User: What surface of the DUF4254 domain-containing protein does this 63-residue minibinder cover?

Target: MTSKGIGDVRRVLGQPQSWIDQHFARPAPDLPDSGGDPLVDFLSYQIRRWESEVATESREYSQGPGGAAFLRWALNIRRQCNALRLVLAQYAEARAADAPETLVLREQLDHLATAFNSHPDWRATWD

Starting binder: MSEDERFEREFSEAEEVYNEAQDVLSDLRKSGDSSRDVLDVLAALFQILRVQRGLFRRYFRSR

Predicted structure:
């Protein structure tokens, strides 16, 4: 192969590892074992529901009018589902370690759960 | 105005709000603000995405 100079090296080695690739191409963070915690159960269910519904809707909506807008929206949904998976993992680790930040993290998860407050399994308290 | 143009306008307006909230999140993280403020903005981002889903579902059904 004939070398074409520094531009060719950059093209091969410097392929953009876009912020999107970091959030979409990577395996999603694992959902933690809830240990019987109904708030973790609820949020884990909502994450899986949105991810499944987006996958199904992408097959139907991406090919028609508005498909480009739908795909941008779907990327943003995946980004936020991954962020929520990370917060759940942080909480589960703190809880397992009996860490002092556990109560603060749980309060924050209670607040995030309000994003799903139209779902019939949503609770005003997660005791 | 056509239904296509109305959808594009309304969907894009919500997307602009989403992008502004995302910029606020980025600024909060750079300034070292508390994780509570960060998670409050994350919840708002999800609410905006829920609004956009409703707009798209209504548009798809109206075609």
């Amino acid at each position: 192969m004939t070398s074409k100079g520094i531009g060719d090296v950059r093209r091969v080695l410097g392929q953009p590892q876009s912020w999107i690739d970091q959030h979409f191409a990577r395996p999603a963070p694992d959902l933690p074992d809830s240990g019987g915690d109904p708030l973790v159960d609820f949020l884990s269910y909502q994450i899986r529901r949105w991810e499944s519904e987006v996958a199904t809707e992408s097959r139907e909506y991406s090919q028609g009018p508005g498909g480009a807008a739908f795909l941008r929206w779907a990327l943003n949904i995946r980004r936020q589902c991954n962020a929520l998976r990370l917060v759940l993992a942080q909480y589960a680790e703190a809880r397992a370690a009996d860490a002092p930040e556990t109560l603060v993290l749980r309060e924050q998860l209670d607040h995030l759960a309000t994003a799903f407050n139209s779902h019939p399994d949503w609770r005003a308290t997660w005791d | 105005m056509s239904e296509d143009e109305r959808f594009e306008r309304e969907f894009s307006e919500a997307e602009e709000v989403y992008n502004e909230a995302q910029d606020v999140l980025s600024d909060l993280r750079k300034s070292g603000d508390s994780s509570r403020d960060v998670l409050d903005v994350l919840a708002a981002l999800f609410q905006i995405l829920r609004v956009q889903r409703g707009l798209f579902r209504r548009y798809f059904r109206s075609r």

Reply: A mostly helical one. On the target, it runs from Y61 and the P65 loop, past acidic E53 and E57, across W73, I77 and Q80, to H111, L112, A115 and F116. The binder's second helix lies along this stretch, while its first helix meets target A69, R72, N76 and R79. All structures and binding effects here are computed predictions, not laboratory measurements. Each mutant is compared with the template, the best design so far.

User: If the template acquires E15W, R36S and L39S, which way does binding move?

Reply: Downward, most likely. Binder E15 gives up its salt bridge to target R72, and the tryptophan lies against target G5, V9 and N76 instead. Both serines touch target H111, but the binder shifts and its F11 leaves target A69 and W73. The lost charge pair may matter, though the mutations are not separated. The template stays.

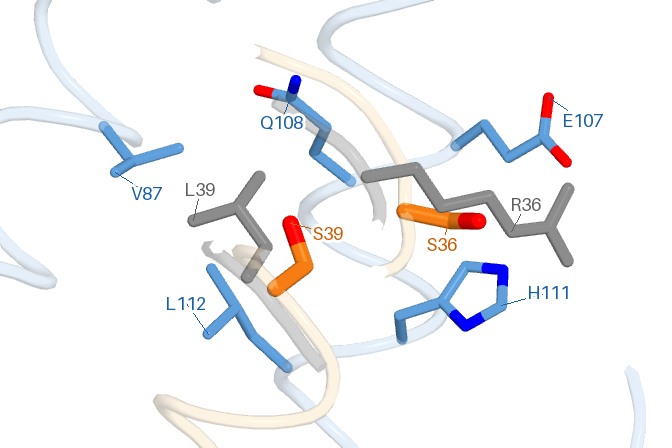
Binder L39S and R36S near target Q108, H111 and L112, with old side chains gray, new ones orange and target residues blue. Throughout, dashed lines are the polar contacts of just the one model drawn; the text counts only contacts that most of the models share.

User: I'm worried Q22F might wreck binding. Should I be?

Reply: No, predicted binding is about the same. On the first helix, phenylalanine rests against target R79 as glutamine does, so the ring seems to add little. It is not carried forward.

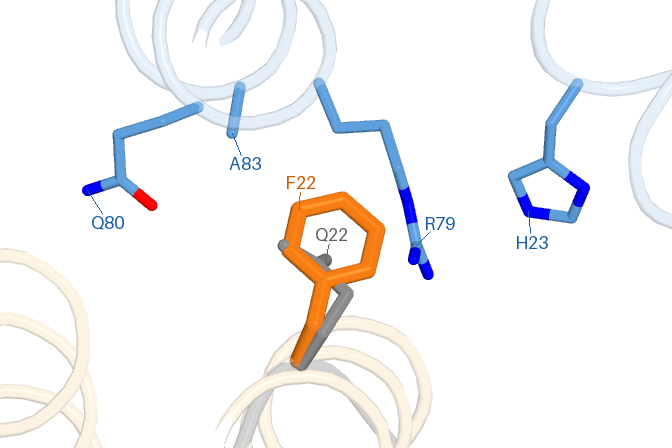
Binder Q22F near target R79 and Q80, with the old binder laid onto the new pose.

User: Do D40E, R53S and F56Y strengthen binding?

Reply: No, predicted binding gets far weaker. Binder R53 forms salt bridges with target E53 and E57, whereas the short, neutral serine only touches target W73. Binder E40 loses the aspartate's hydrogen bond to target H111, while Y56 keeps the old ring's contacts and bonds to the target's P65 backbone. Leaving the acidic patch without that arginine is a plausible cause. The template is unchanged.

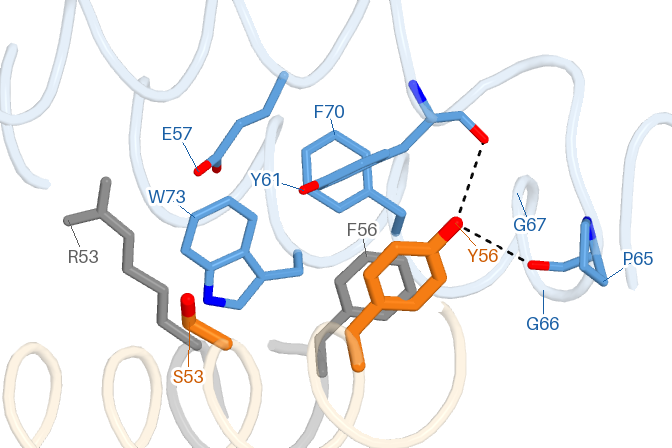
Binder F56Y and R53S near target E57, Y61, P65, F70 and W73.

User: Would F11Y, L49Q and F56Y make a better or a worse binder?

Reply: A far worse one, by prediction. Binder L49, midway along the second helix, nestles among target W73, N76, I77 and Q80. Glutamine loses N76 and Q80, and the binder moves. Its Y11 and Y56 hydrogen-bond to the target backbone at A69 and P65, respectively, but that may not repay placing a polar group in a greasy site. None is kept.

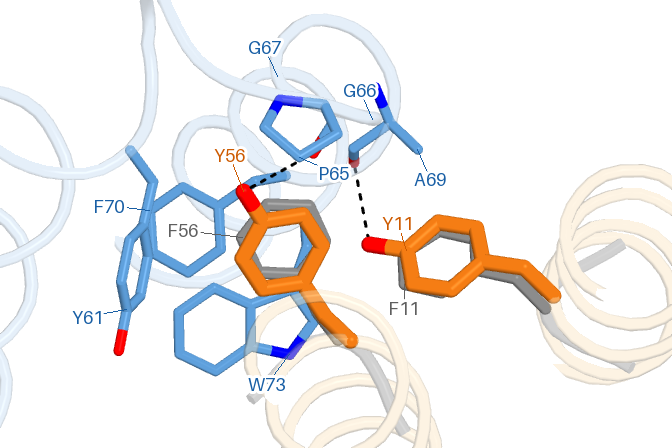
Binder F56Y and F11Y near target Y61, P65, A69 and W73.

User: Classify Q47W, L49W and F56W together: enhancing, neutral or detrimental?

Reply: Severely detrimental, as modelled. In the template, Q47 grazes target T114 and A115, L49 sits against target W73 and I77, and F56 meets target Y61, G66 and F70. The mutant cannot be placed reliably, so its contacts are unknown. Crowding by the bulky tryptophans is only a guess, and the template stands.

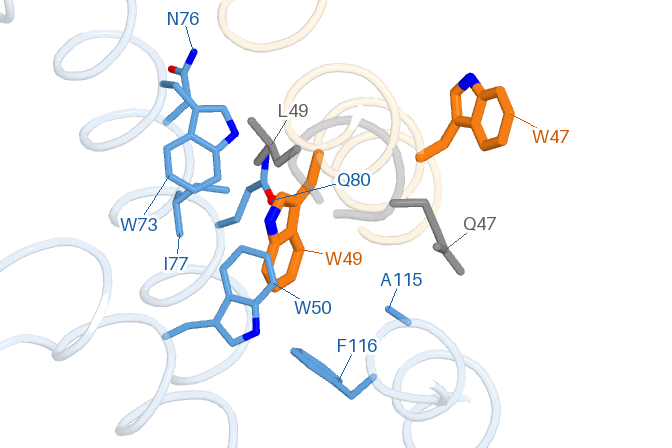
Binder L49W and Q47W with target W73, I77, Q80 and A115.

User: Say R63Q goes into the binder. Gain, loss or no real change?

Reply: A predicted gain. The binder's terminal residue touches target P65 as either arginine or glutamine. The mutation removes a positive charge, but the contacts do not explain the benefit. R63Q joins the template.

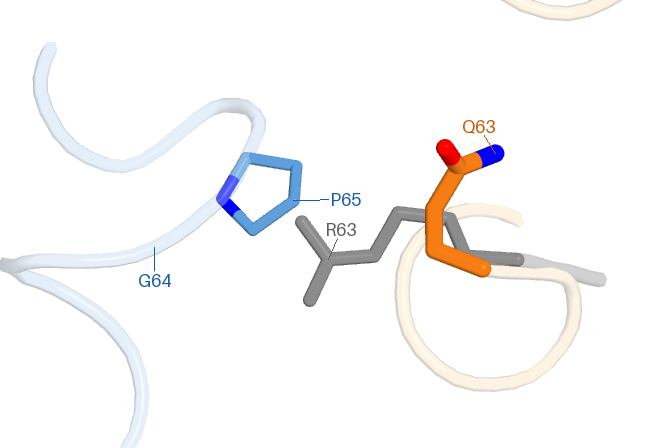
Binder R63Q beside target G64 and P65.

User: If that template takes on R29L, F46L and R61A, where does binding go?

Reply: Down, most likely. Binder F46 reaches target Q80, C81, L84 and F116; leucine lets go of C81 and L84 and picks up A115. The binder also repositions, with L29 meeting target R10 and nearby first-helix residues reaching target L13 and G14. Binder position 61 has no lasting contact either way. Losing the ring may contribute, and none of these is retained.

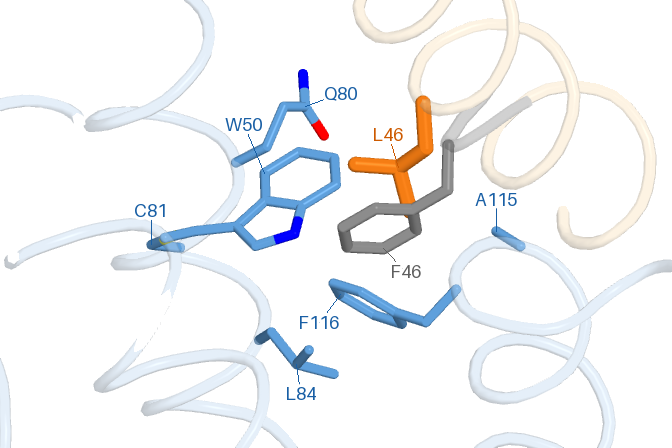
Binder F46L among target Q80, C81, L84, A115 and F116.

User: Should I worry that D40L with F46L might damage binding?

Reply: Yes, binding is predicted to worsen. Binder L40 cannot make the aspartate's hydrogen bond to target H111. Binder L46 holds target Q80 and L84 and adds A115, but loses C81 and F116. Leucine may fill this hydrophobic site less well, though either mutation could be responsible. The template stays.

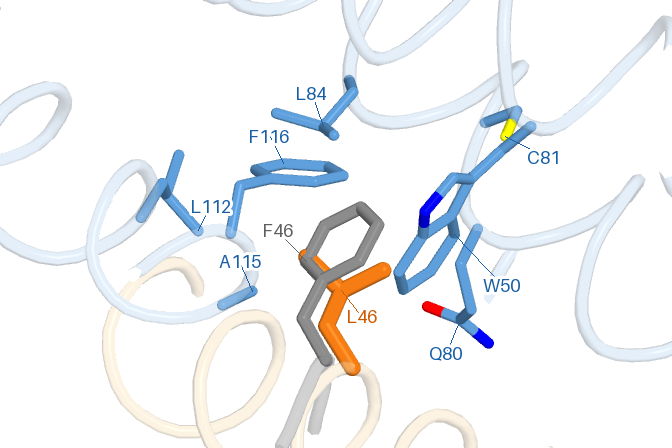
Binder F46L near target C81, L84, L112 and F116.

User: Does the mutant with S26E, K30A and L49F bind more strongly?

Reply: No, it is expected to bind more weakly. Binder E26 gains a salt bridge to target R79, position 30 stays clear of the target, and F49 adds target W50 to the leucine's contacts. Yet binder Y18 and L42 both stop packing against target Q80. Perhaps the larger ring disturbs the surrounding fit. These mutations are dropped.

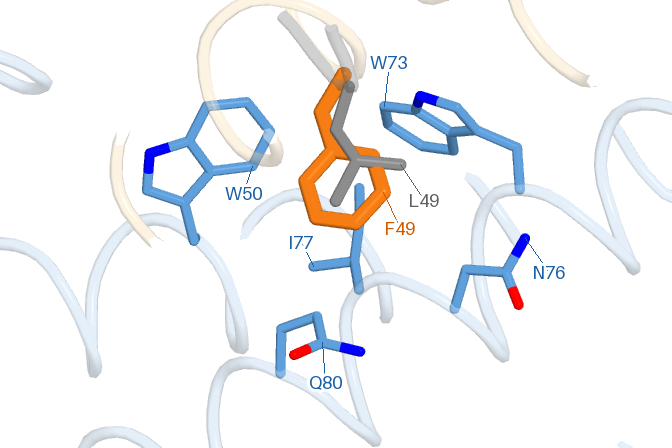
Binder L49F among target W50, W73, N76, I77 and Q80.

User: Is the binder better or worse with A43V and F60H?

Reply: Better, by prediction. Binder A43 only brushes target L112 and A115, while valine settles against both and against H111. Binder H60 keeps the phenylalanine's contact with target Y61 but not P65. The binder shifts, bringing its L39 to target H111 and its F46 to target A115, while its first helix loses some contact with target Q80. Valine plausibly fills a gap, though the credit belongs to the pair. Both enter the template.

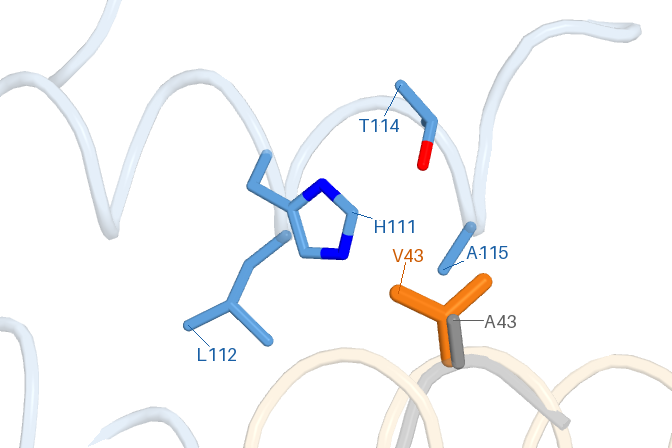
Binder A43V near target H111, L112 and A115, with the old binder laid onto the new pose.

User: Is F46K enhancing, neutral or detrimental for affinity?

Reply: Strongly detrimental, as computed. Binder F46 lies against target Q80, L84, A115 and F116, and with lysine no dependable binding arrangement emerges. This mutation stands alone, so the loss traces to this position. A flexible, charged chain presumably suits the largely nonpolar site poorly. The template keeps F46.

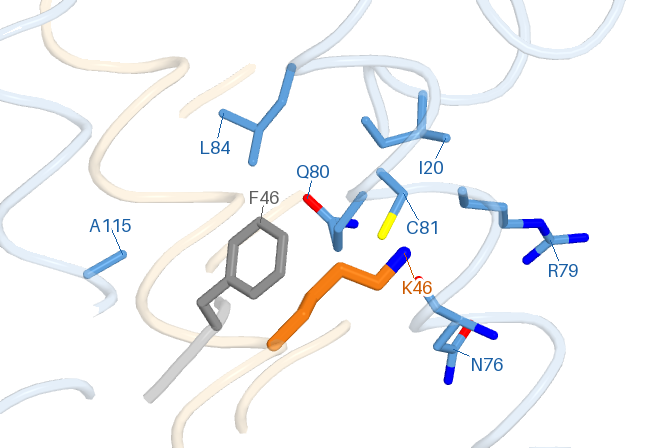
Binder F46K near target Q80, L84 and A115, with the mutant laid onto the earlier design's pose.

User: Suppose the binder gets V24L, L42R and Q47R. Gain, loss or no real change?

Reply: A gain, according to the prediction. Binder Q47 has no stable partner, but the longer arginine hydrogen-bonds to the target's T114 backbone. Binder R42 touches target L112 as leucine does, and position 24 remains off the interface. The pose adjusts, and binder Q22 recovers a hydrogen bond to target Q80. Those bonds may explain the gain, though no mutation is isolated. All three are carried forward.

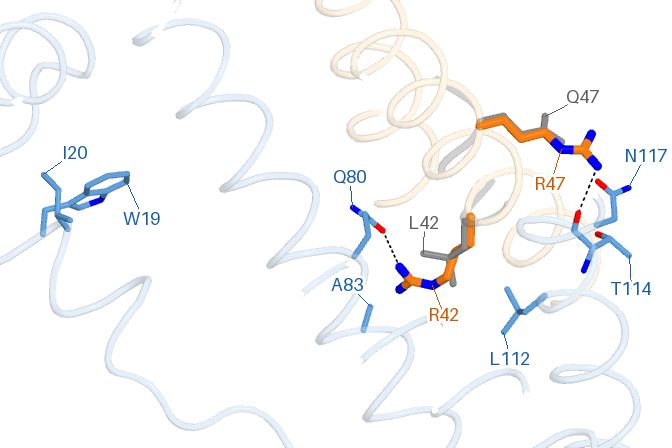
Binder L42R and Q47R near target Q80, L112, T114 and N117.

User: Were the template to acquire L45D, R50L and R53M, which way would binding move?

Reply: Sharply downward, most likely. Binder M53 touches target W50 and W73 but cannot replace the salt bridges to target E53 and E57. Binder L50 loses the hydrogen bond to the target's A115 backbone, and D45 puts a charge where leucine meets target Q80. Binder R57 picks up target E53, apparently without making up the difference. The template is unchanged.

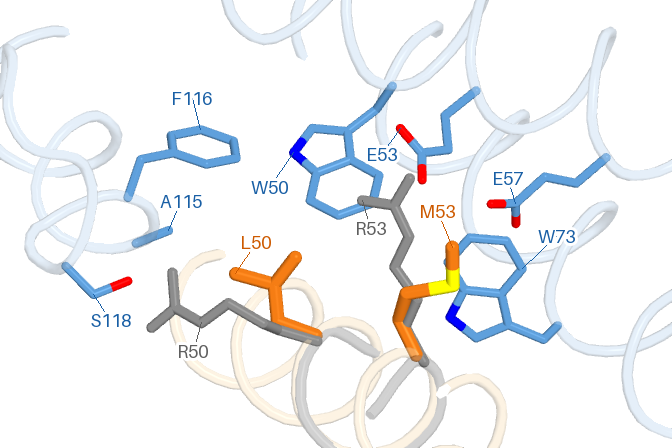
Binder R53M and R50L near target W50, E53, E57 and A115.

User: I'm worried about D40L on its own. Should I be?

Reply: No, it seems to leave predicted binding alone. The hydrogen bond to target H111 disappears and leucine finds no steady partner, while binder S35 gains a bond to target Q108. The aspartate looks dispensable here, which points toward F46L in the earlier pairing, although the template differs. D40L is not adopted.

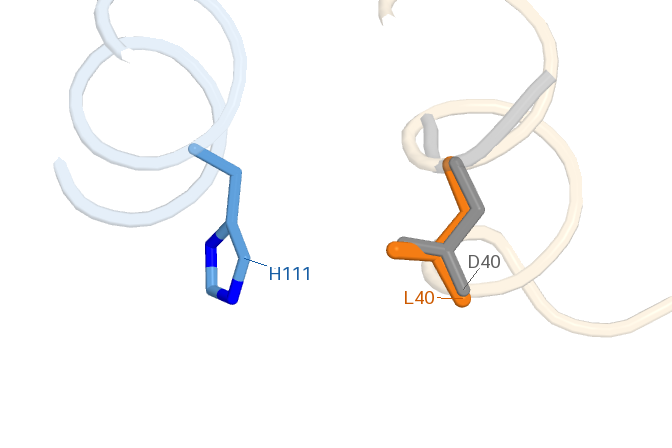
Binder D40L beside target H111.

User: Does F46L with L49Y strengthen binding?

Reply: No, modelled binding gets much weaker. Binder L46 trades target F116 for W50. Binder Y49 reaches target W50 and V54 but gives up N76, Q80 and the backbone hydrogen bond to W73. Moving the aromatic bulk one turn along the helix apparently fails to reproduce the fit. Neither is kept.

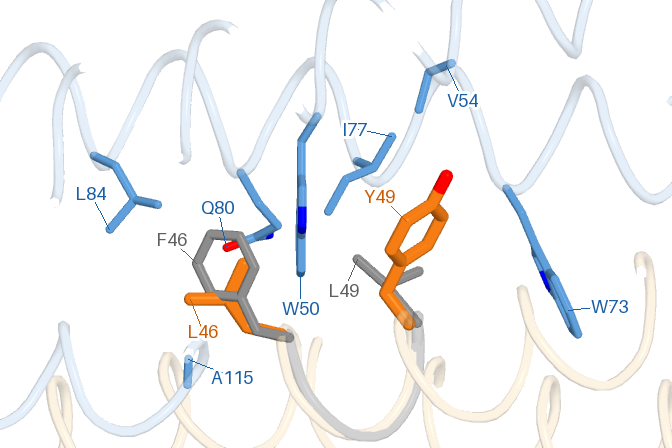
Binder F46L and L49Y among target W50, V54, W73, Q80 and L84.

User: Do Y18V, R36Q and R47E give a better or a worse binder?

Reply: Neither; predicted binding stays comparable. Binder V18 only skims target N76 and lacks the tyrosine's hydrogen bond to target Q80, and E47 loses the bond to target T114. Meanwhile, binder Q36 hydrogen-bonds to target H111, where arginine simply rests, and binder Q22 switches its bond from target Q80 to N76. Gains may offset losses, or these contacts may matter little. The template stays.

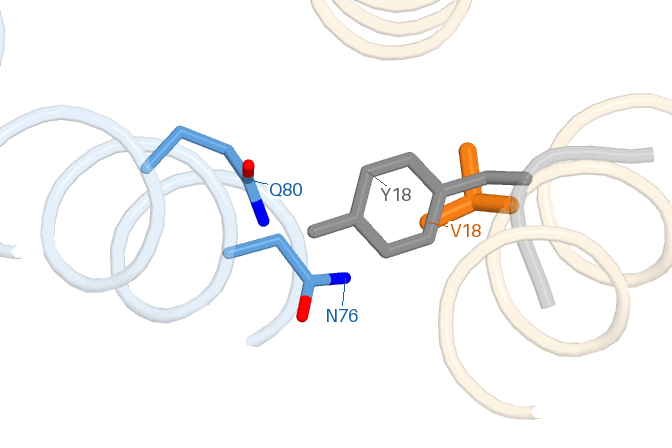
Binder Y18V beside target N76 and Q80.

User: How would you classify E15Y, L45Q and H60Q: enhancing, neutral or detrimental?

Reply: Detrimental, by prediction. Binder Y15 replaces the salt bridge to target R72 with packing and a hydrogen bond. Binder Q45 bonds to target Q80 instead of packing there, and Q60 keeps target Y61 while adding a bond to the P65 backbone. However, binder F46 loses target L84, and binder L49 and Q22 lose their hold on target Q80. The new hydrogen bonds seem not to cover those costs, and the mutations are left out.

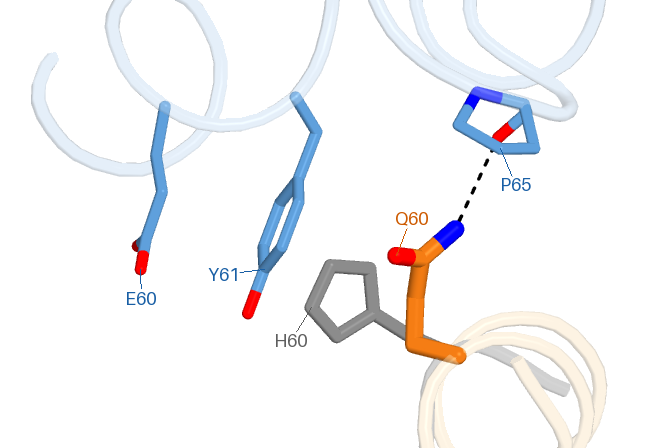
Binder H60Q near target E60, Y61 and P65.

User: Which design comes out best, and what does this target want from a binder?

Reply: The best carries V24L, L42R, A43V, Q47R, F60H and R63Q. It is predicted to bind far better than the start, with a confidently modelled interface.

Final binder: MSEDERFEREFSEAEEVYNEAQDLLSDLRKSGDSSRDVLDVRVALFRILRVQRGLFRRYHRSQ

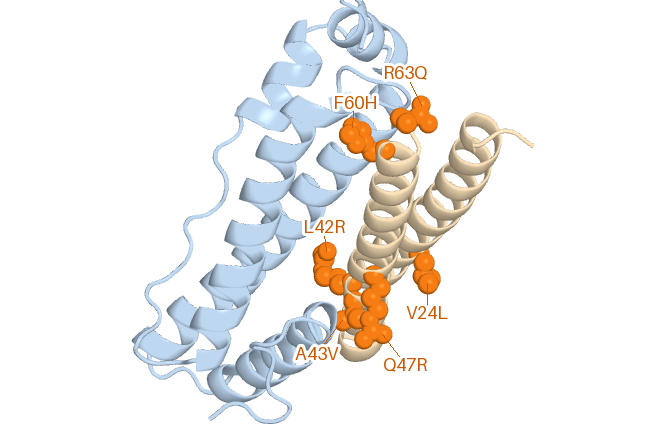
The whole final complex, with the target pale blue, the binder pale orange and side chains that differ from the start as orange spheres.

The predictions favor a closely fitted hydrophobic center on the binder's second helix: phenylalanine at 46 against target L84, A115 and F116, and leucine at 49 against target N76, I77 and Q80. Every mutant altering either fares worse, although only F46K is isolated. They also favor complementary charges, with binder R53 facing target E53 and E57 and binder E15 facing target R72, on evidence from combined mutations.

Around that center, the favored binder has a small branched V43 against target H111, L112 and A115, a nonpolar L45 against target Q80, R50 reaching the target backbone, and aromatic F56 against target Y61 and F70, though their separate contributions are unresolved. Binder positions 18, 22, 36, 40 and 47 tolerate at least some change.

The predictions argue against shrinking or charging binder position 46, putting polar or bulky aromatic residues at 49, removing the charge at 15 or 53, and giving up central packing for extra hydrogen bonds.